The target is the eukaryotic ubiquitin-related modifier 1 homolog.

Target sequence: MVRVVLEFSGGVELLFGNQKTVEADIPQNGGQLTVAEAMAWARDNLLTERPELFMKGSSVRPGVLVLVNDTDWELCGELEAAVTDGDRLTFISTLHGG

Starting minibinder sequence: PSSSFFFNERDFRIGNRVAKLLEQAIRRADDEEEREEMERLLEEFKKLLKLIENGEADEETLEEAERLFDRMVEWILEQKEERRRRRQ

Co-folded model of the target and the binder:
């Protein structure tokens, strides 16, 4: 299990029952947990509606900014970025303002 | 109730991080008019964050900060996509 802090902002939280922050214990899949696996876990365990507004295929929907410990995931390897114990994943969208 | 227009401590941290990302995107942008517009937006957003930090924000301040935040995020994402197209 990897302890991960999941943060949802900019309207993404609406897809997750208005939870802005979730501390999750995510099972490892035989090795290093990745952002892709953490996202799939959140989809399968926390998402309450409209998964197409969060993910497209196995990646985030266009219009979602992803940070790994406040660093743009583009610099960390995106879906392949390593997620270790205590890491913070932040998902920010433009769904804000209802 | 209505949409969230209140920044808490975590939203404040995220807002500051997005502001930093916007600064980086502005420096890399080629379109001078867009760069200048986003610089003005960034300065206004920073003023709103200061009011929020000082406990001086009213409902309209929070709503405007949310609006500016959304525009900042949207533009950052557009700049990232443009860079990808240019590299391909």
């Amino acid at each position: 299990m990897v302890r991960v802090v999941l943060e949802f902002s900019g309207g993404v939280e609406l897809l997750f029952g208005n939870q802005k922050t979730v501390e999750a214990d995510i099972p490892q899949n035989g090795g290093q947990l990745t952002v892709a696996e953490a996202m799939a876990w959140a989809r399968d365990n926390l998402l309450t509606e409209r998964p197409e507004l969060f993910m497209k295929g196995s990646s985030v929907r266009p219009g979602v900014l992803v940070l790994v410990n406040d660093t743009d995931w583009e610099l960390c390897g995106e879906l392949e970025a390593a997620v270790t114990d205590g890491d913070r994943l932040t998902f920010i969208s433009t769904l804000h303002g209802g | 109730p209505s949409s969230s227009f209140f920044f808490n401590e975590r939203d404040f941290r995220i807002g500051n991080r997005v502001a930093k990302l916007l600064e980086q995107a502005i420096r890399r942008a080629d379109d001078e008019e867009e760069r200048e517009e986003m610089e003005r937006l960034l300065e206004e957003f920073k003023k709103l964050l200061k009011l929020i930090e000082n406990g001086e924000a009213d409902e309209e301040t929070l709503e405007e900060a949310e609006r500016l935040f959304d525009r900042m995020v949207e533009w950052i994402l557009e700049q990232k996509e443009e860079r990808r197209r240019r590299r391909q």

All structures and changes in binding described here come from computation, not measurement.

## Step 1: Positions 66 and 70

Is the E66R+D70Q variant predicted to bind the target worse than the starting design? No, better, and it becomes the working design. Both original acids hydrogen-bond to the target's H96, whereas R66 makes no lasting contact and Q70 only grazes target T94. Binder E74 settles against T94, and binder D11 loses its salt bridge to target K20. These contacts do not explain the gain, though shedding negative charge may suit this acidic target.

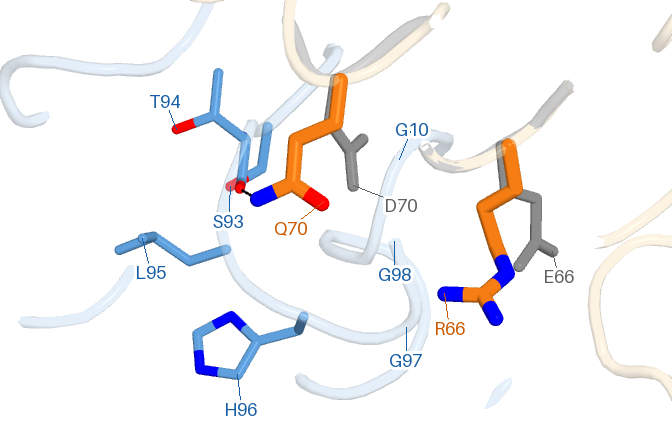
E66R+D70Q near target T94 and H96, with old side chains in gray, new ones in orange and target residues in blue. Here and below, any dashes link polar atoms that lie close in one sampled model; the text counts only contacts that most of the models share.

## Step 2: Positions 13, 17, 21 and 69

Does R13K+R17K+L21K+F69A push the predicted affinity up or down? Far down, so the working design stands. K13 gives up the arginine's salt bridges to target E7 and D70, and A69 no longer reaches target I92. K17 picks up those acids and K21 pairs with target D72, but the binder shifts position. The new charge pairs apparently cannot offset the combined disturbance.

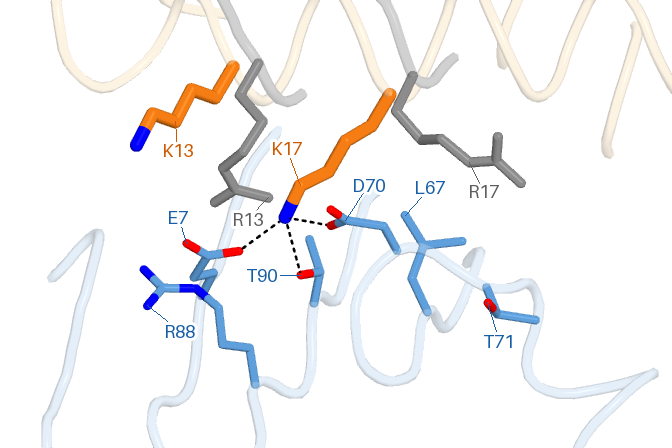
R13K and R17K beside target E7, D70 and R88.

## Step 3: Positions 8, 21 and 80

How does N8D+L21V+K80H fare against the working design in the prediction? It fares better, and all three mutations are kept. In helix 3, H80 trades the lysine's salt bridges to target D72 and E74 for a hydrogen bond to D72 and packing against E74. V21 rests on D72, and D8 comes just within reach of target K20. The binder shifts, with its R17 now pairing with target E7 and D70, so the benefit may lie in the overall fit.

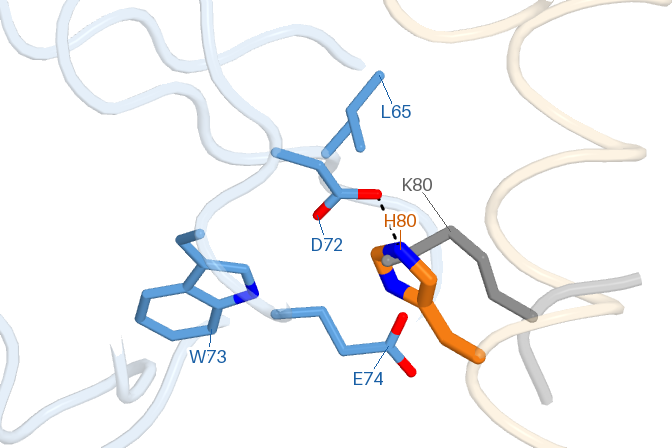
K80H beside target L65, D72 and E74.

## Step 4: Positions 10, 17 and 70

Is R10Q+R17K+Q70A expected to weaken binding? No, it improves it, and this becomes the working design. Q10 keeps a hydrogen bond to the backbone of target K20, loses one to F8 and adds one to T21, without placing a positive charge beside that lysine. Relief of repulsion may help. K17 retains the salt bridges to target E7 and D70 and adds packing on L67, while A70 touches target T94 as the glutamine did.

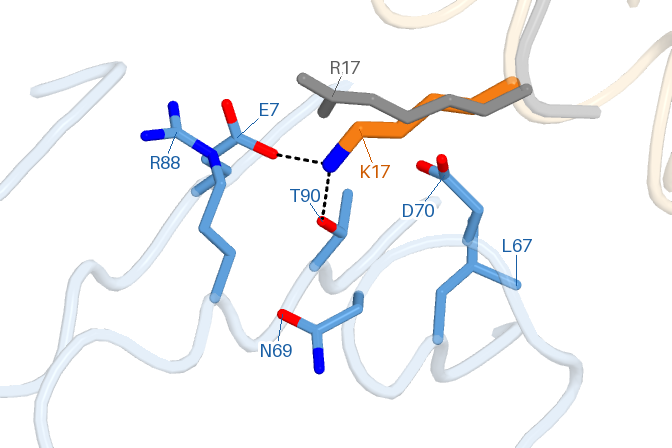
R17K among target E7, L67, D70 and R88.

## Step 5: Positions 8, 11 and 77

Which way does D8E+D11N+L77F move the computed affinity? Sharply down, and the mutations are dropped. E8 still pairs with target K20, N11 loses the aspartate's slight contacts, and F77 covers the same target residues as the leucine, G63, V64 and L65. Elsewhere, binder Q10 loses its hydrogen bonds and I76 leaves L65. The bulkier ring may unsettle its neighbours, although its effect is not isolated.

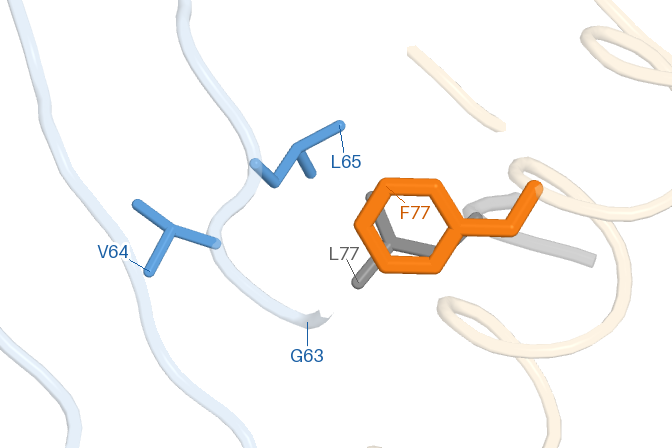
L77F against target G63, V64 and L65.

## Step 6: Positions 24, 36, 58 and 69

How does Q24V+E36R+D58S+F69Q compare with the working design? It is predicted to fare better, and all four mutations carry forward. Position 24 brushes target L75 before and after, while 36 and 58 have no stable contact. Q69 only skims target S9 and I92, where the phenylalanine leaned on I92, and binder I14 gains contact with target E7. The contacts offer little explanation, but the binder again loses negative charge.

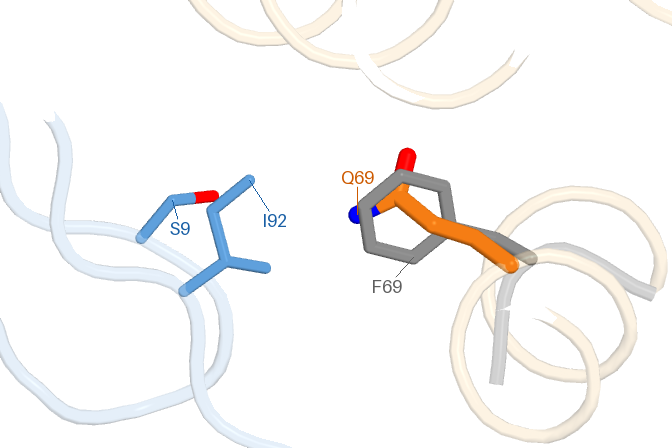
F69Q near target S9 and I92.

## Step 7: Positions 14, 69, 76 and 84

Will I14E+Q69Y+I76T+R84K bind worse in the model? Yes, far worse, so it is set aside. I14 lies across target E7, S9 and I92, whereas E14 hardly touches that strand surface and brings an acid near E7. T76 loosens the contact with target L65, and K84 loses the salt bridge to target E78. Y69 does reach I92, but the lost hydrophobic packing probably counts for more.

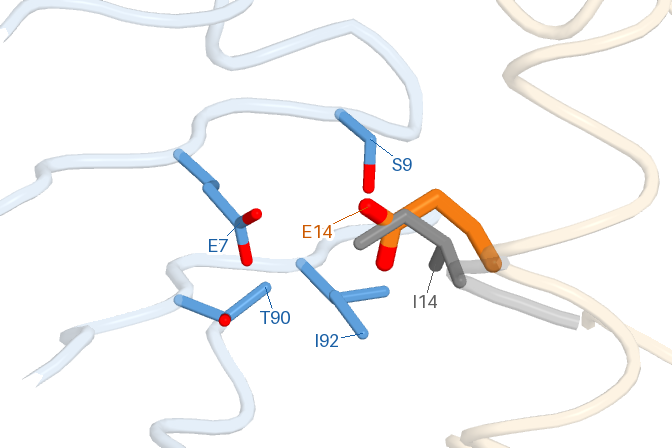
I14E beside target E7, S9 and I92.

## Step 8: Positions 10, 80 and 83

Does Q10N+H80F+R83M raise or lower the predicted affinity? It lowers it greatly, and the working design stays. The shorter N10 keeps the hydrogen bond to target T21 but not to the K20 backbone. F80 lies against target D72, E74 and L75, yet cannot hydrogen-bond to D72 as histidine does. M83 gives up the salt bridge to E74, which binder R84 takes over. Nonpolar side chains seem poor partners for this acidic patch.

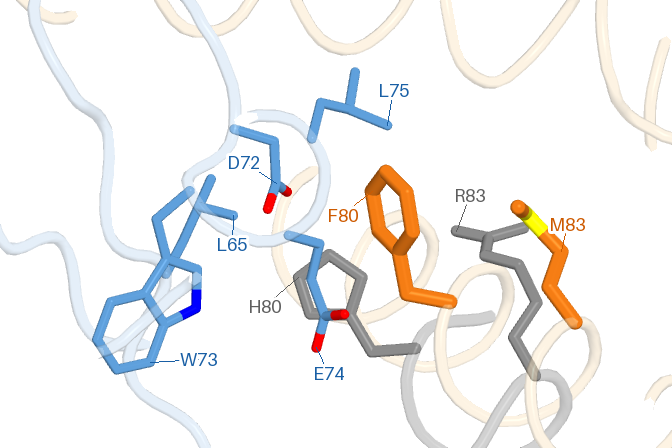
H80F and R83M near target D72, E74 and L75.

## Step 9: Positions 11, 13, 69 and 74

How is D11E+R13K+Q69E+E74S predicted to fare against the working design? About equally, and it is not adopted. E11 preserves the salt bridge to target K20, and E69 remains at the fringe of the interface. K13 loses the bridge to target E7 but also escapes the like charge of target R88, effects that may cancel. S74 loosens the contact with target T94 at no evident cost.

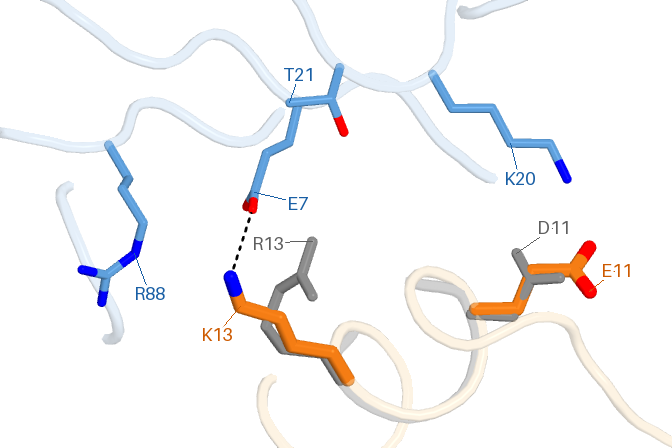
D11E and R13K near target E7, K20 and R88.

## Step 10: Positions 20, 21, 76 and 77

Is the K20L+V21L+I76V+L77V variant expected to bind worse? Yes, much worse, and nothing is kept. Binder L20 forfeits the lysine's salt bridge to target D70, and L21 moves from target L67 to L65. The smaller V76 barely reaches L65, while V77 loses target V64. Binder K17 also lets go of target E7 and L67. Thinner packing and lost charge pairs plausibly both contribute.

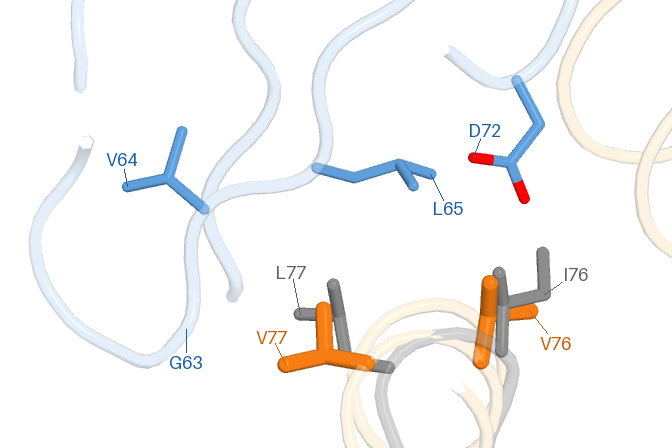
I76V and L77V beside target G63, V64 and L65.

## Step 11: Positions 28 and 76

Does R28L+I76Y send the modelled affinity up or down? Steeply down, so both are discarded. R28 pairs with target E74 and rests on L75, and leucine does neither. Y76 stays on target L65 and adds a hydrogen bond to D72, but binder V21 and H80 lose their packing there. The large ring may crowd out existing contacts, or the missing arginine may be the main cost.

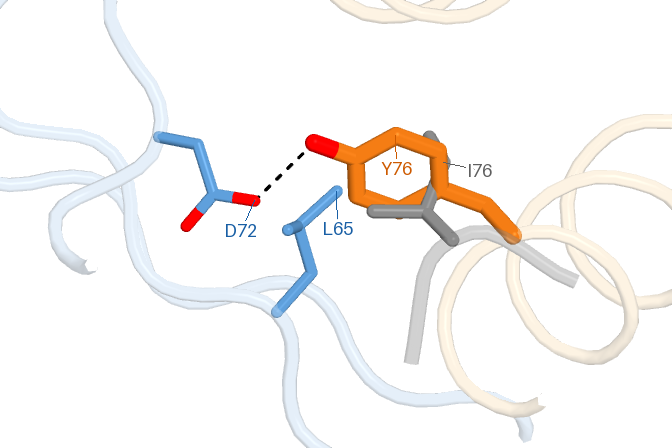
I76Y beside target L65 and D72.

## Step 12: Positions 10, 13, 21 and 80

How does Q10R+R13Q+V21A+H80K do in the prediction? It does worse, leaving the working design unchanged. R10 lacks the glutamine's hydrogen bonds and returns a positive charge to the side of target K20. Q13 drops the salt bridge to target E7, and A21 is too short to sit firmly on target L67 and D72. K80 forms a salt bridge to D72 in place of a hydrogen bond, apparently too little to compensate.

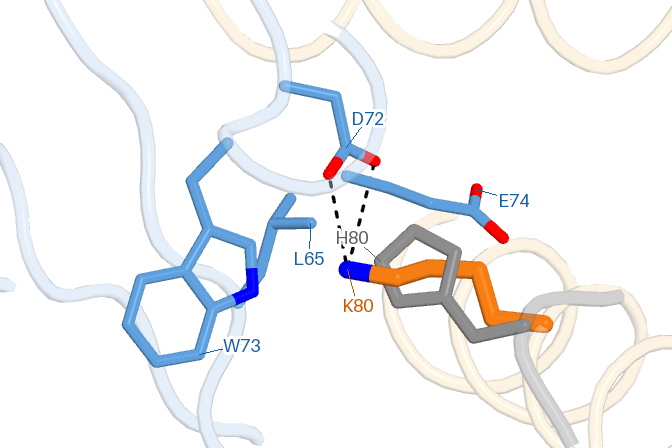
H80K beside target D72 and E74.

## Step 13: Positions 20, 62, 71 and 80

Is K20A+L62V+R71E+H80R going to reduce predicted binding? Yes, by a wide margin, and it is not retained. A20 cannot make the salt bridge to target D70, although R80 gains bridges to target D72 and E74. Positions 62 and 71 have no lasting contact before or after, but V62 could alter the binder's own packing and E71 adds negative charge. Extra charge pairs at position 80 do not guarantee a gain.

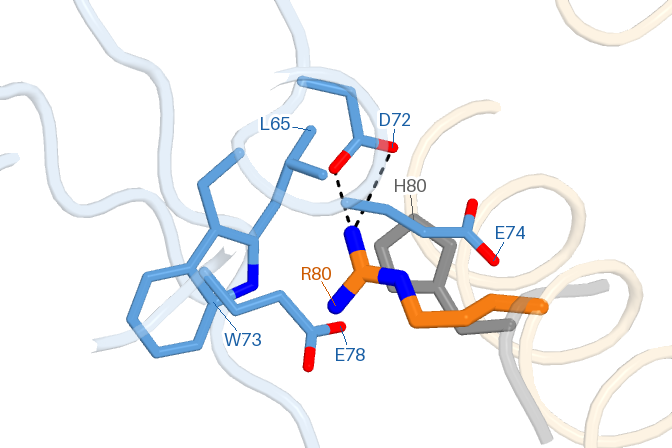
H80R near target D72, E74 and E78.

## Step 14: Positions 14, 18 and 73

Which way does I14R+V18Y+V73S push the expected affinity? Far down, so the working design stands. R14 exchanges the isoleucine's packing for a salt bridge to target E7, which binder R13 loses. Y18 reaches target L65 while the small, polar S73 leaves it. The binder shifts, and its Q10 comes away from target K20. As with E14, a charged residue seems a poor substitute for hydrophobic cover over target I92.

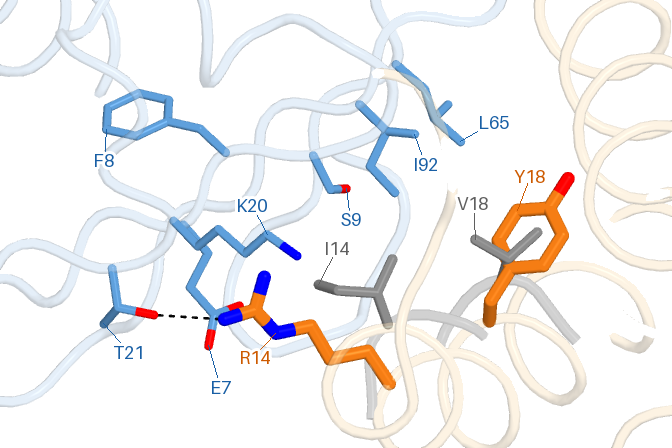
I14R and V18Y near target E7, S9, L65 and I92.

## Step 15: Positions 17 and 21

How does K17W+V21R fare by comparison? It is predicted to fare far worse and is dropped. W17 lies on target L65, L67 and D70 and hydrogen-bonds to the D70 backbone, but sacrifices the lysine's salt bridges to E7 and D70 and its hydrogen bond to T90. R21 only brushes target D72, where valine fitted against both L67 and D72. Added bulk seems unable to replace well-placed charge and a compact fit.

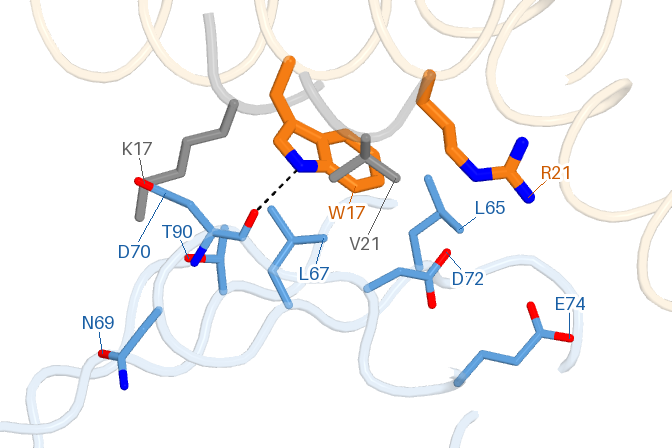
K17W and V21R near target L65, L67, D70 and D72.

## Step 16: Positions 10, 70 and 77

Is Q10M+A70N+L77F computed to bind worse? Yes, far worse, and none of it is kept. M10 touches target E7 and K20 but lacks the glutamine's hydrogen bonds, while N70 sits closer against target T94. F77 again reaches no further residues than leucine, and binder H80 loses packing on target D72. Both F77 variants also disrupt the hydrogen bonds at position 10, so the two effects cannot be separated.

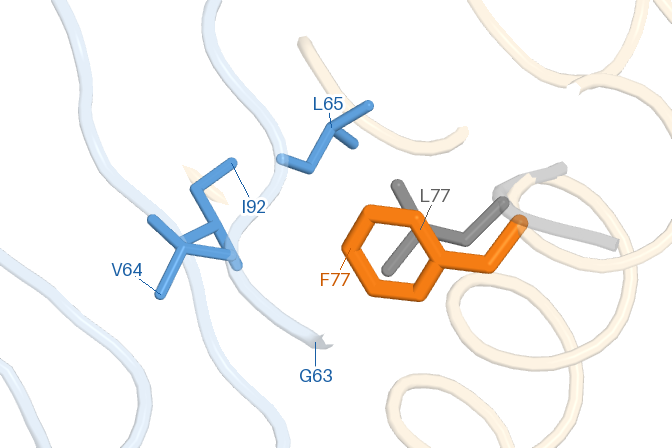
L77F beside target G63, V64, L65 and I92.

## Step 17: Positions 13, 17 and 83

Does R13K+K17L+R83L move the predicted affinity up or down? Down, so the working design remains. This time K13 keeps the salt bridge to target E7. L17 holds on to the packing against target L67 and D70 but loses the lysine's salt bridges and hydrogen bond, and L83 gives up the bridge to target E74. Removing positive partners from the target's acids is the likely cause.

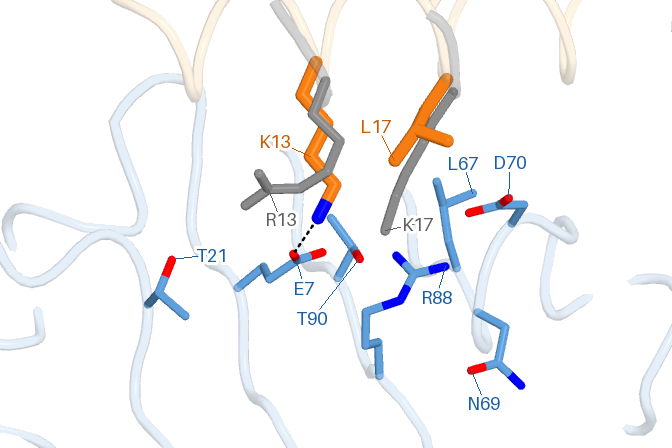
R13K and K17L near target E7, L67, D70 and T90.

## Step 18: Positions 76 and 77

How does I76R+L77W compare in the model? It fares far worse and is set aside. R76 remains on target L65 and pairs with D72 and E74, while binder H80 loses its hold on D72. W77 moves off target V64 and L65 toward V60 and P62. These large side chains appear to displace contacts that isoleucine and leucine accommodate.

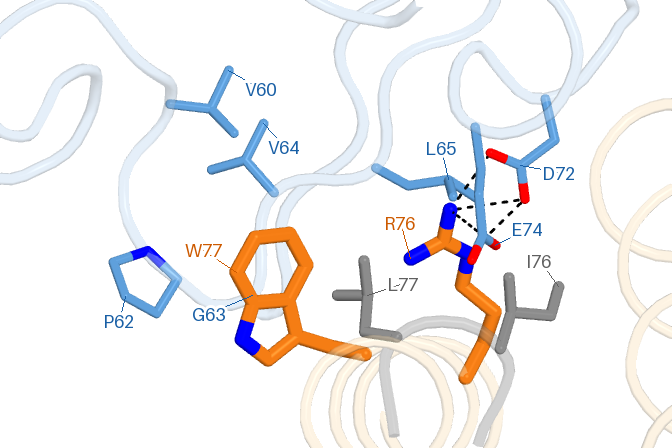
I76R and L77W near target V60, P62, L65, D72 and E74.

## Step 19: Positions 13, 16 and 17

Is R13Q+N16L+K17R expected to bind worse? No, about equally, and the working design is retained. R17 reproduces the lysine's contacts, including the salt bridges to target E7 and D70, and position 16 stays clear of the target. Q13 loses both the attraction to E7 and the repulsion from target R88. This suggests that position 17 accepts either basic residue and that position 13 is dispensable.

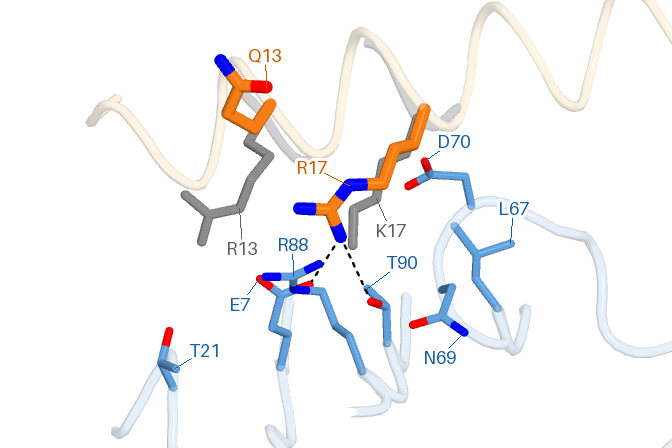
R13Q and K17R near target E7, D70, R88 and T90.

## What the predictions favor

The best design overall comes from step 6 and includes the mutations kept in steps 1, 3 and 4. It has a confidently modelled interface and is predicted to bind far better than the starting design.

Final sequence: PSSSFFFDEQDFRIGNKVAKVLEVAIRRADDEEERREMERLLEEFKKLLKLIENGEASEETLEEARRLQARMVEWILEQHEERRRRRQ

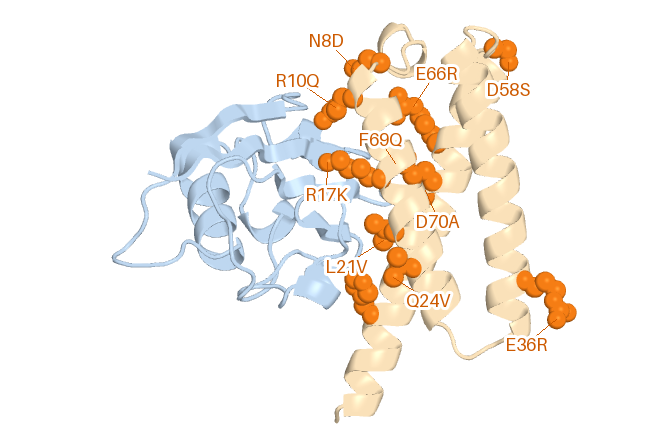
The final complex, with the target in pale blue, the binder in pale orange and side chains that differ from the start as orange spheres.

Because mutations always come in groups, preferences at single positions are inferences. The predictions favor aliphatic side chains on helices 1 and 3 over the target's strands: binder I14 on I92, V21 on L67, and V73, I76 and L77 around L65. Around these, they favor positive partners for the target's acids: lysine or arginine at binder position 17 for E7 and D70, K20 for D70, R28 and R83 for E74, and R84 for E78. Neutral hydrogen bonders suit two sites, with binder Q10 at the target's K20 backbone and T21, and binder H80 at target D72. Binder D8 and D11 supply negative partners for target K20.

Positions 13 and 69 appear tolerant, and contact with target H96 seems unnecessary. The predictions argue against charge at position 14, larger or smaller replacements at 21, 76 and 77, nonpolar residues at 17, 20 and 83, and new salt bridges that displace existing packing.